# Recognition of a peroxiredoxin by a minibinder

The target, a peroxiredoxin from Pseudomonadota: MDGPPEAGGHNLGVRPMEMLLLGMGGCTAFDVVLILRKARQAVADCVVEIEAERATENPKVFTSIHVHFIVSGRDLKPTQVERAVTLSAEKYCSASIMLSKAVPITHDFEIREA

The starting binder, 69 residues long: NEFVKRRLEKKGATKPESTTKMSALWYIVDEDGSIWEYDMPVEITRFKDKNGIPVILIIIHLPVKLIAN

The predicted pose of the binder on its target:
């Protein structure tokens, strides 16, 4: 499939609660890349994969969120990537910190050579 | 998409209920007042697992070249 019609750039299919996840995902992705750049890591790319579950009854709140980072670069140090992810989650990402007071949020990462 | 396929299978689903593909636009204002625009591709997949639990999968791609400049 060439993608659903709502994927044609208008965002008609993005739902309000999903915007919270997008804000969180974008926020933490920026943090991780900026922290790695300041640590002189040769980061080339960052992908964030989020899996969230919702309650089955109204209000369908998020009941769990997992954030997986795929960080690509040259000779990236795993300790620096772990530090960047942890700092974003615990200190710098306002969206993640705010949501984490209401929803269990977990995170992990993988590194790819680029 | 491998992430989506893996999570659908692990959660006992065979196909998504819907998928949205878009680009998220971000603006950052730096210290000198310059405005930077970032276009981040996003894919959203929605399904219910085998127990009827609603699940949302999101993939966000941050193009590092725009930040590195």
């Amino acid at each position: 499939m060439d993608g659903p019609p709502e994927a044609g750039g208008h965002n008609l299919g993005v739902r309000p609660m999903e915007m919270l996840l997008l804000g969180m995902g974008g926020c933490t992705a920026f943090d991780v890349v900026l922290i790695l750049r300041k640590a002189r890591q040769a980061v080339a790319d960052c992908v964030v994969e989020i899996e969230a579950e919702r309650a089955t009854e109204n209000p369908k709140v998020f009941t769990s969120i997992h954030v997986h980072f795929i960080v690509s670069g040259r000779d990236l140090k795993p300790t620096q990537v772990e530090r960047a992810v942890t700092l974003s989650a615990e200190k710098y990402c306002s969206a993640s910190i705010m949501l984490s007071k209401a929803v269990p949020i977990t995170h992990d990462f993988e590194i790819r050579e680029a | 998409n491998e992430f989506v396929k893996r999570r659908l299978e692990k959660k006992g689903a065979t196909k998504p209920e819907s998928t949205t593909k878009m680009s998220a636009l971000w603006y950052i204002v730096d210290e000198d007042g310059s405005i930077w625009e970032y276009d981040m591709p996003v894919e959203i997949t929605r399904f219910k697992d085998k127990n009827g639990i609603p699940v949302i999968l999101i993939i966000i791609h941050l193009p590092v070249k725009l930040i590195a400049n």

The site combined an exposed target strand, bearing the acidic Asp45, Glu49, Glu51 and Glu53, with a helical face lined by Leu21, Leu22, Gly25, Ala29 and Phe30. The binder's third strand paired with the exposed strand, its sheet covered the helical face, and its first helix lay beside the glutamates. All structures and outcomes here were computed, not measured.

## The paired strands and their flanks

The first candidate was p.Ile56Ser/p.Ile59Thr. Binder Ile56 had rested against target Glu18, Leu21 and Arg54, while Ile59 only grazed the target strand. In simulations of the complex, this variant was predicted to bind far less favorably than the starting baseline. Ser56 kept its backbone hydrogen bond to target Ala52 but lost the packing, a loss that Thr59, now touching target Glu49, probably could not offset.

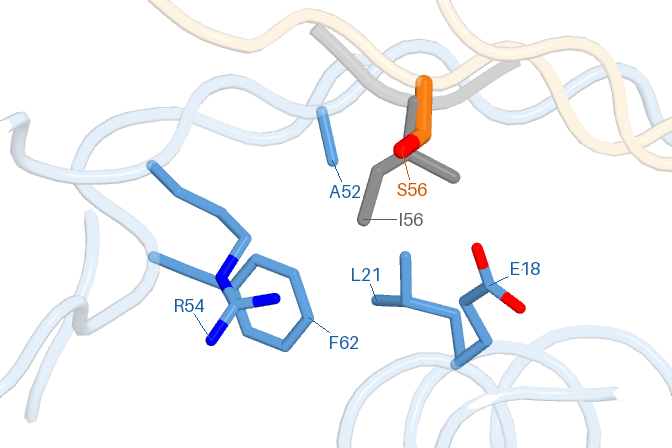
Swap p.Ile56Ser, with the old side chain gray, the new one orange, and target residues including Glu18, Leu21 and Arg54 blue. These views use one predicted model apiece and draw its polar contacts as dashes; the text goes by what most predictions agree on, which may be fewer bonds.

Consider next p.Lys11Arg/p.Val64Pro. Binder Lys11 had formed salt bridges with target Glu51 and Glu53, and Val64 had touched target Val33, Val43, Ala44 and Asp45. The pair helped predicted binding and became the baseline. Arg11 kept the bridges and added packing against Glu53. Pro64 met target Phe30 and Val33, its backbone hydrogen-bonding to target Arg37, which binder Trp36 now also reached. Arginine's broader head or proline's rigidity may have helped.

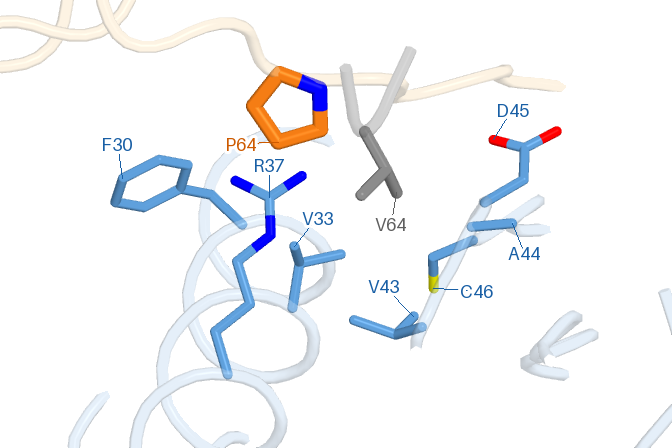
Swap p.Val64Pro beside target Phe30, Val33 and Arg37.

In p.Phe3Lys/p.Met22Glu, the replaced residues had touched target Glu49 and Val14, respectively. Modelled recognition was much poorer than in the baseline. Lys3 reached target Val47, Glu49 and Ile70 but approached the target's positive Arg112, while Glu22 scarcely met Val14. Both charge repulsion and lost nonpolar contact were plausible causes.

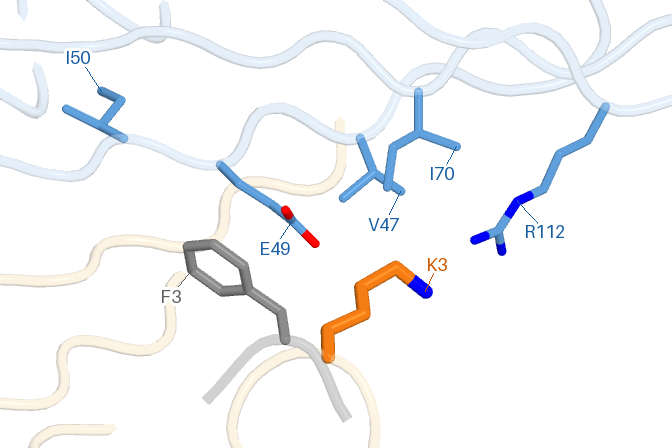
Swap p.Phe3Lys near target Glu49, Ile70 and Arg112.

Candidate p.His61Lys/p.Pro63Thr replaced a histidine lying on target Val47 and a proline skimming target Asp45. It produced tighter predicted binding and was carried forward. Both new side chains lay against Asp45, whose charge may have suited lysine. Elsewhere, binder Asp30 gained a salt bridge and Tyr38 a hydrogen bond, both to target Arg37. Neither swap could be credited alone.

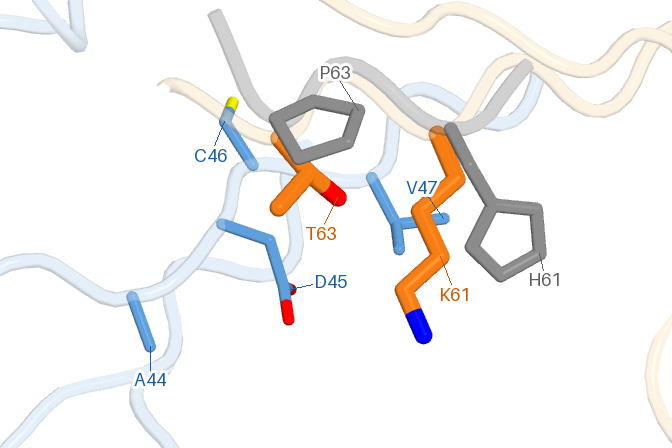
Swaps p.His61Lys/p.Pro63Thr opposite target Asp45 and Val47.

## The helical face and the acidic edge

Before p.Ile60Tyr/p.Leu62Asn, binder Ile60 had covered target Leu22 and Gly25, and Leu62 had covered target Ala29 and Phe30. Given these swaps, computed binding dropped sharply. Tyr60 hydrogen-bonded to the target backbone at Gly25 and Gly26 but left Leu22, and Asn62 lost Phe30. Polar groups seemed poor substitutes on this nonpolar surface.

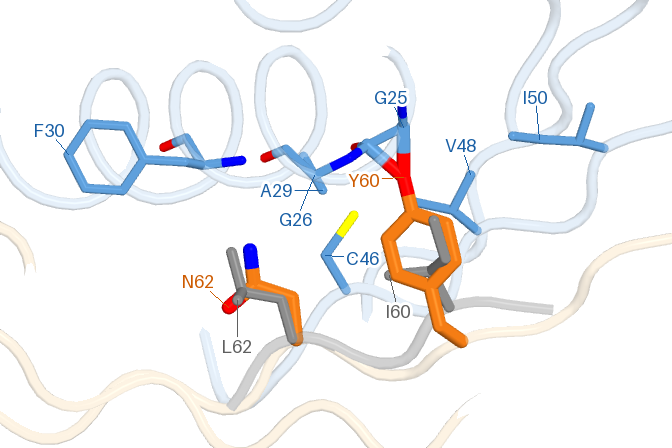
Swaps p.Ile60Tyr/p.Leu62Asn over target Gly25, Gly26, Ala29 and Phe30.

Candidate p.Arg7Leu/p.Ile59Phe replaced an arginine paired with target Glu51 and an isoleucine brushing target Val47 and Val48. It was predicted to bind about as favorably as the baseline, which was retained. Leu7 touched Glu51, and Phe59 touched Val47. Binder Lys10 took over the salt bridge, perhaps cushioning the change.

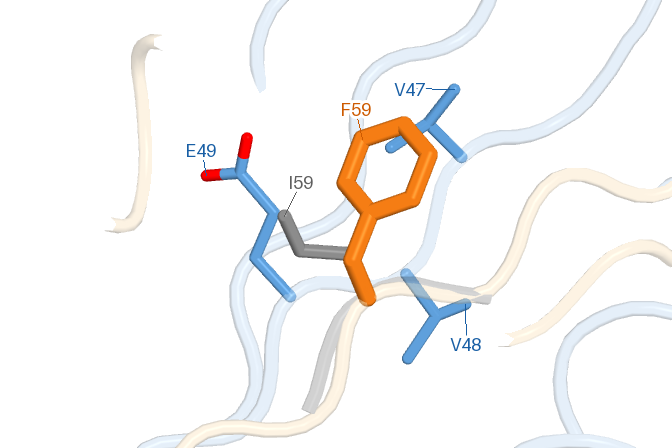
Swap p.Ile59Phe beside target Val47, Val48 and Glu49.

Next came p.Pro54Ser/p.Leu57Arg. Binder Pro54 had lain against target Arg54 and Thr56, and Leu57 against target Glu51. The pair hurt predicted binding. Ser54 retained only its backbone hydrogen bond, while Arg57 formed salt bridges with target Glu49 and Glu51. Proline's packing and stiffness may have been worth more than the added charge pairing.

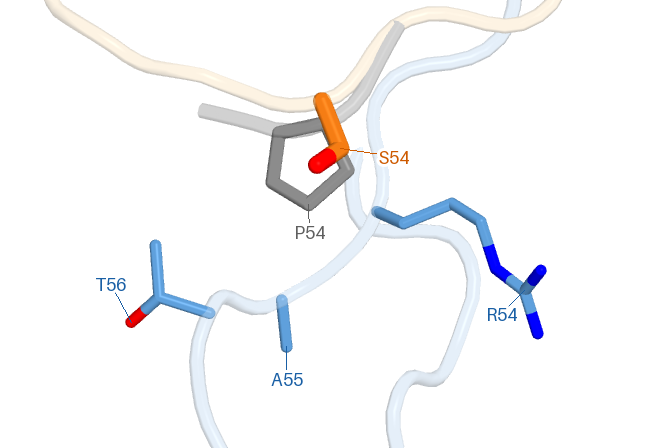
Swap p.Pro54Ser beside target Arg54, Ala55 and Thr56.

In p.Arg7Gln/p.Trp26Phe, the arginine had bridged to target Glu51 and the tryptophan had leaned on target Phe30. Modelled recognition roughly equalled that of the baseline, which stood. Phe26 preserved the aromatic contact, while Gln7 hardly reached Glu51, suggesting that this bridge was dispensable.

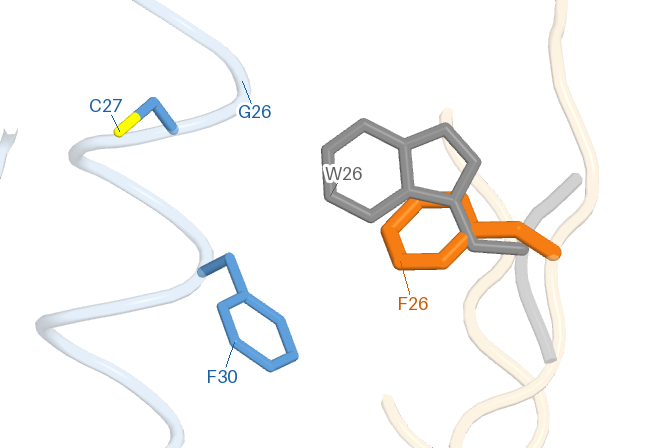
Swap p.Trp26Phe near target Gly26, Cys27 and Phe30.

Candidate p.Met22Ile/p.Ile60Phe changed a methionine on target Val14 and the isoleucine on target Leu22 and Gly25. What it produced was weaker predicted binding. Ile22 kept Val14, while Phe60 left Leu22 and spread over target Gly25, Gly26, Ala29 and Val48. As with tyrosine, the ring may have been too bulky so close to the helix backbone.

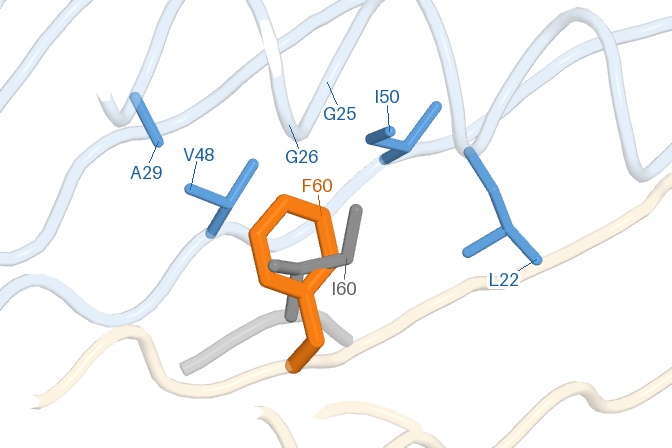
Swap p.Ile60Phe among target Leu22, Gly25, Ala29 and Val48.

Before p.Leu62Met/p.Thr63Asn, the leucine had contacted target Ala29 and Phe30, and the threonine target Asp45. Computed binding fell steeply. The new residues kept those partners, and Met62 added target Gly26, so local contacts did not explain the fall. Binder Asp30 and Tyr38, however, lost their bonds to target Arg37, a possible indirect cost.

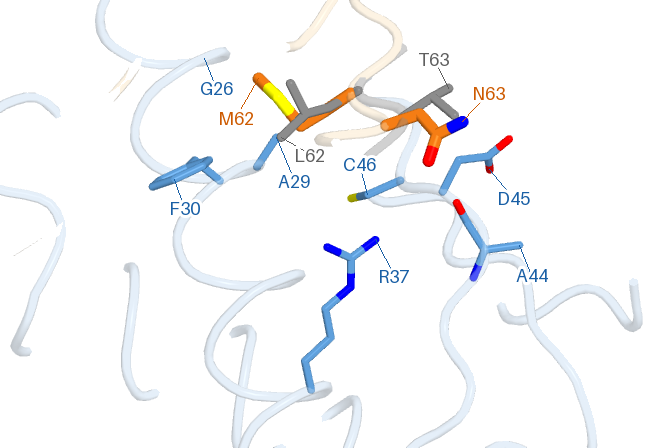
Swaps p.Leu62Met/p.Thr63Asn with target Ala29, Phe30, Arg37 and Asp45.

Candidate p.Arg6Lys/p.Trp26Phe altered an arginine bridged to target Glu49 and, again, the tryptophan on target Phe30. The modelled complex was about as favorable as the baseline, which remained. Lys6 made no lasting target contact and Phe26 still met Phe30, so the bridge and the larger ring both appeared optional.

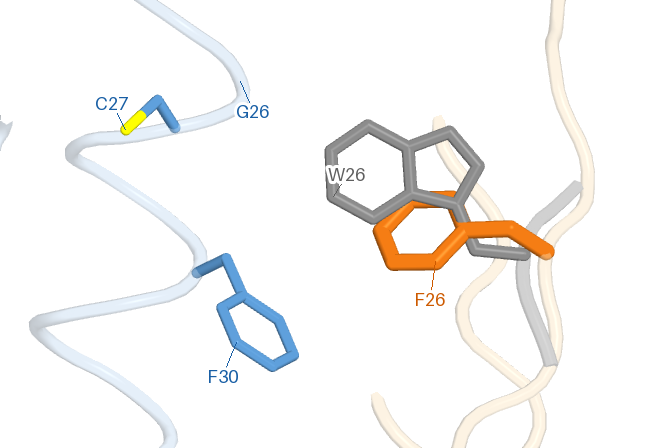
Swap p.Trp26Phe alongside target Gly26, Cys27 and Phe30.

## The sheet's inner face and rim

Take p.Val42Pro/p.Ile56Leu. Binder Val42 had grazed target Leu22, and Ile56 had nestled among target Glu18, Leu21 and Arg54. These swaps greatly hurt predicted binding. Pro42 settled on Leu22, while Leu56 exchanged Leu21 and Arg54 for target Phe62. Serine had lost those same partners, suggesting that isoleucine's shape mattered, although proline could also have strained the binder's second strand.

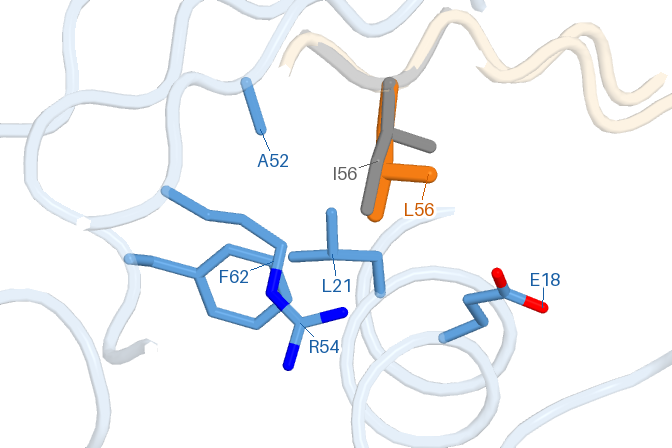
Swap p.Ile56Leu among target Glu18, Leu21, Arg54 and Phe62.

In p.Ile53Val/p.Ile58Val, the first isoleucine had touched target Glu53 and the second target Leu21 and Leu22. Modelled recognition was essentially unchanged, and the baseline stayed. Both valines kept those contacts, with Val58 adding target Ile50. Their similar branching probably preserved the fit.

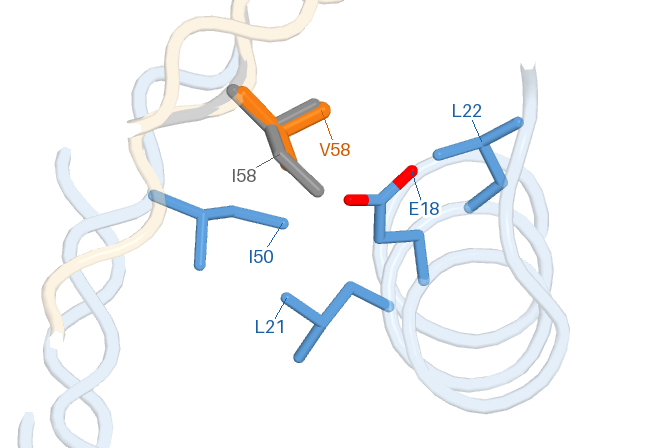
Swap p.Ile58Val against target Leu21, Leu22 and Ile50.

Candidate p.Thr20Phe/p.Glu31Asp replaced a threonine hydrogen-bonded to the target backbone at Leu12 and Gly13, and a loop glutamate paired with target Lys38. It left predicted binding about the same and was not adopted. Phe20 lay on target Gly13 and Val14, binder Met22 lost Val14, and Asp31 had no steady target partner. The new packing may have balanced the losses.

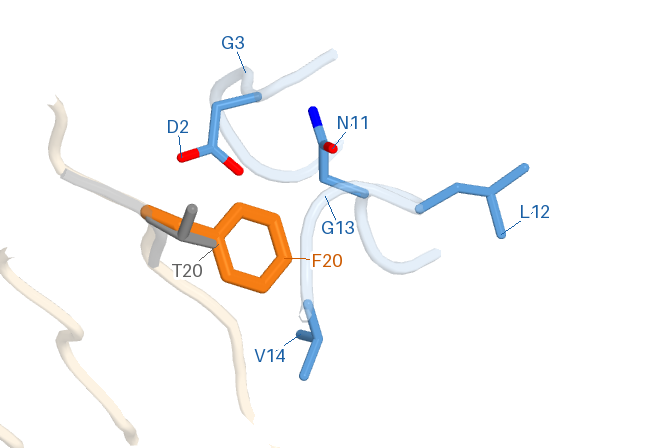
Swap p.Thr20Phe beside target Leu12, Gly13 and Val14.

Before p.Leu57Lys/p.Leu62Val, binder Leu57 had touched target Glu51, and Leu62 target Ala29 and Phe30. Computed binding dropped markedly. Lys57 only skimmed the target strand, Val62 fell short of Phe30, and binder Asp30 lost its bridge to target Arg37. Every replacement of Leu62 had coincided with a lost bond to Arg37, hinting that leucine helped seat this end of the sheet.

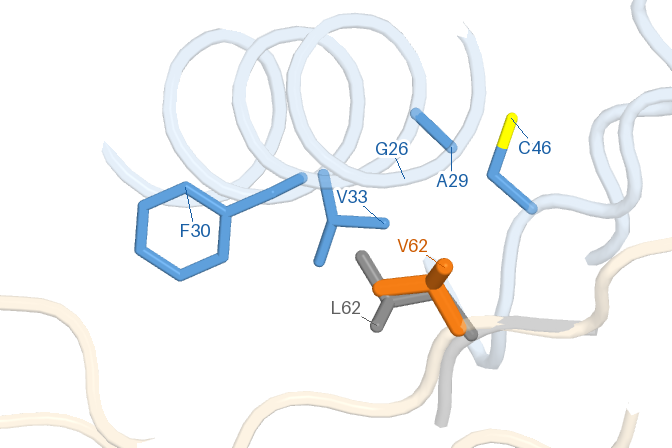
Swap p.Leu62Val facing target Ala29, Phe30 and Val33.

Candidate p.Phe3Trp/p.Trp36Tyr exchanged rings resting on target Glu49 and Arg37, respectively. It was predicted to bind less favorably than the baseline. Each new ring kept its partner and added a hydrogen bond to it, so the contacts offered no clear explanation.

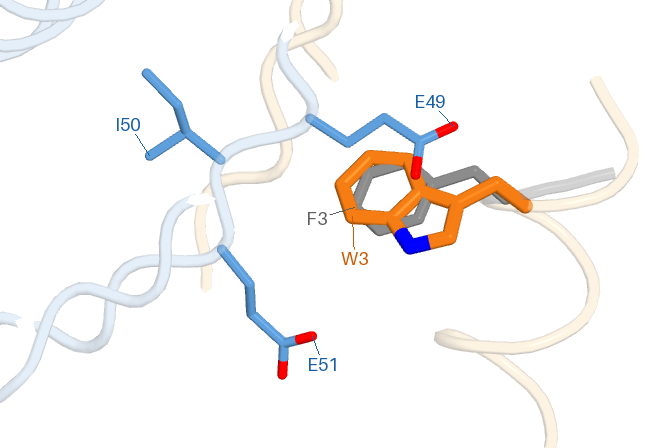
Swap p.Phe3Trp beside target Glu49, Ile50 and Glu51.

## The interface as a whole

The best design carried p.Lys11Arg/p.His61Lys/p.Pro63Thr/p.Val64Pro and was predicted to bind far better than the start, with a confidently modelled interface.

Its sequence: NEFVKRRLEKRGATKPESTTKMSALWYIVDEDGSIWEYDMPVEITRFKDKNGIPVILIIIKLTPKLIAN

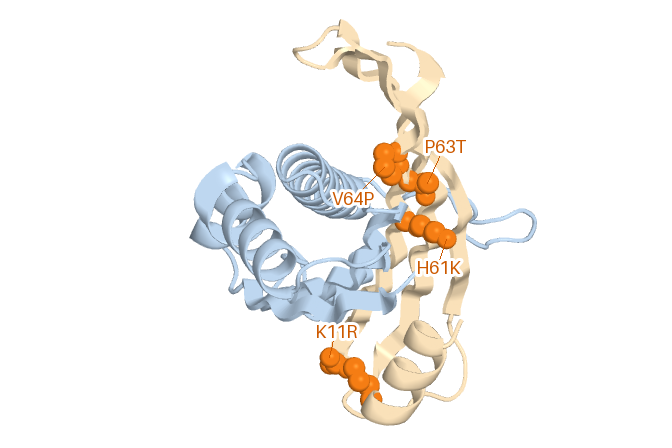
The final complex, with the target pale blue, the binder pale orange, and side chains that differ from the start as orange spheres.

The predictions favored a binder strand paired to the target through the backbones of Pro54, Ile56, Ile58, Ile60 and Leu62, with closely fitting aliphatic side chains. Valine was tolerated at position 58. Around this core they favored binder Arg11 near the target glutamates together with Pro64 on target Val33, and Lys61 together with Thr63 at target Asp45. The best model also held target Arg37 through binder Asp30 and Tyr38. Either tryptophan or phenylalanine at binder position 26 served against target Phe30, and the salt bridges from binder positions 6, 7 and 31 each seemed expendable.

The predictions disfavored candidates that shrank or reshaped binder Ile56, put a ring at position 60, replaced Pro54 or Leu62, or charged positions 3, 22 or 57, although paired swaps left individual blame uncertain. Added hydrogen bonds and salt bridges did not rescue candidates whose nonpolar core had been disturbed.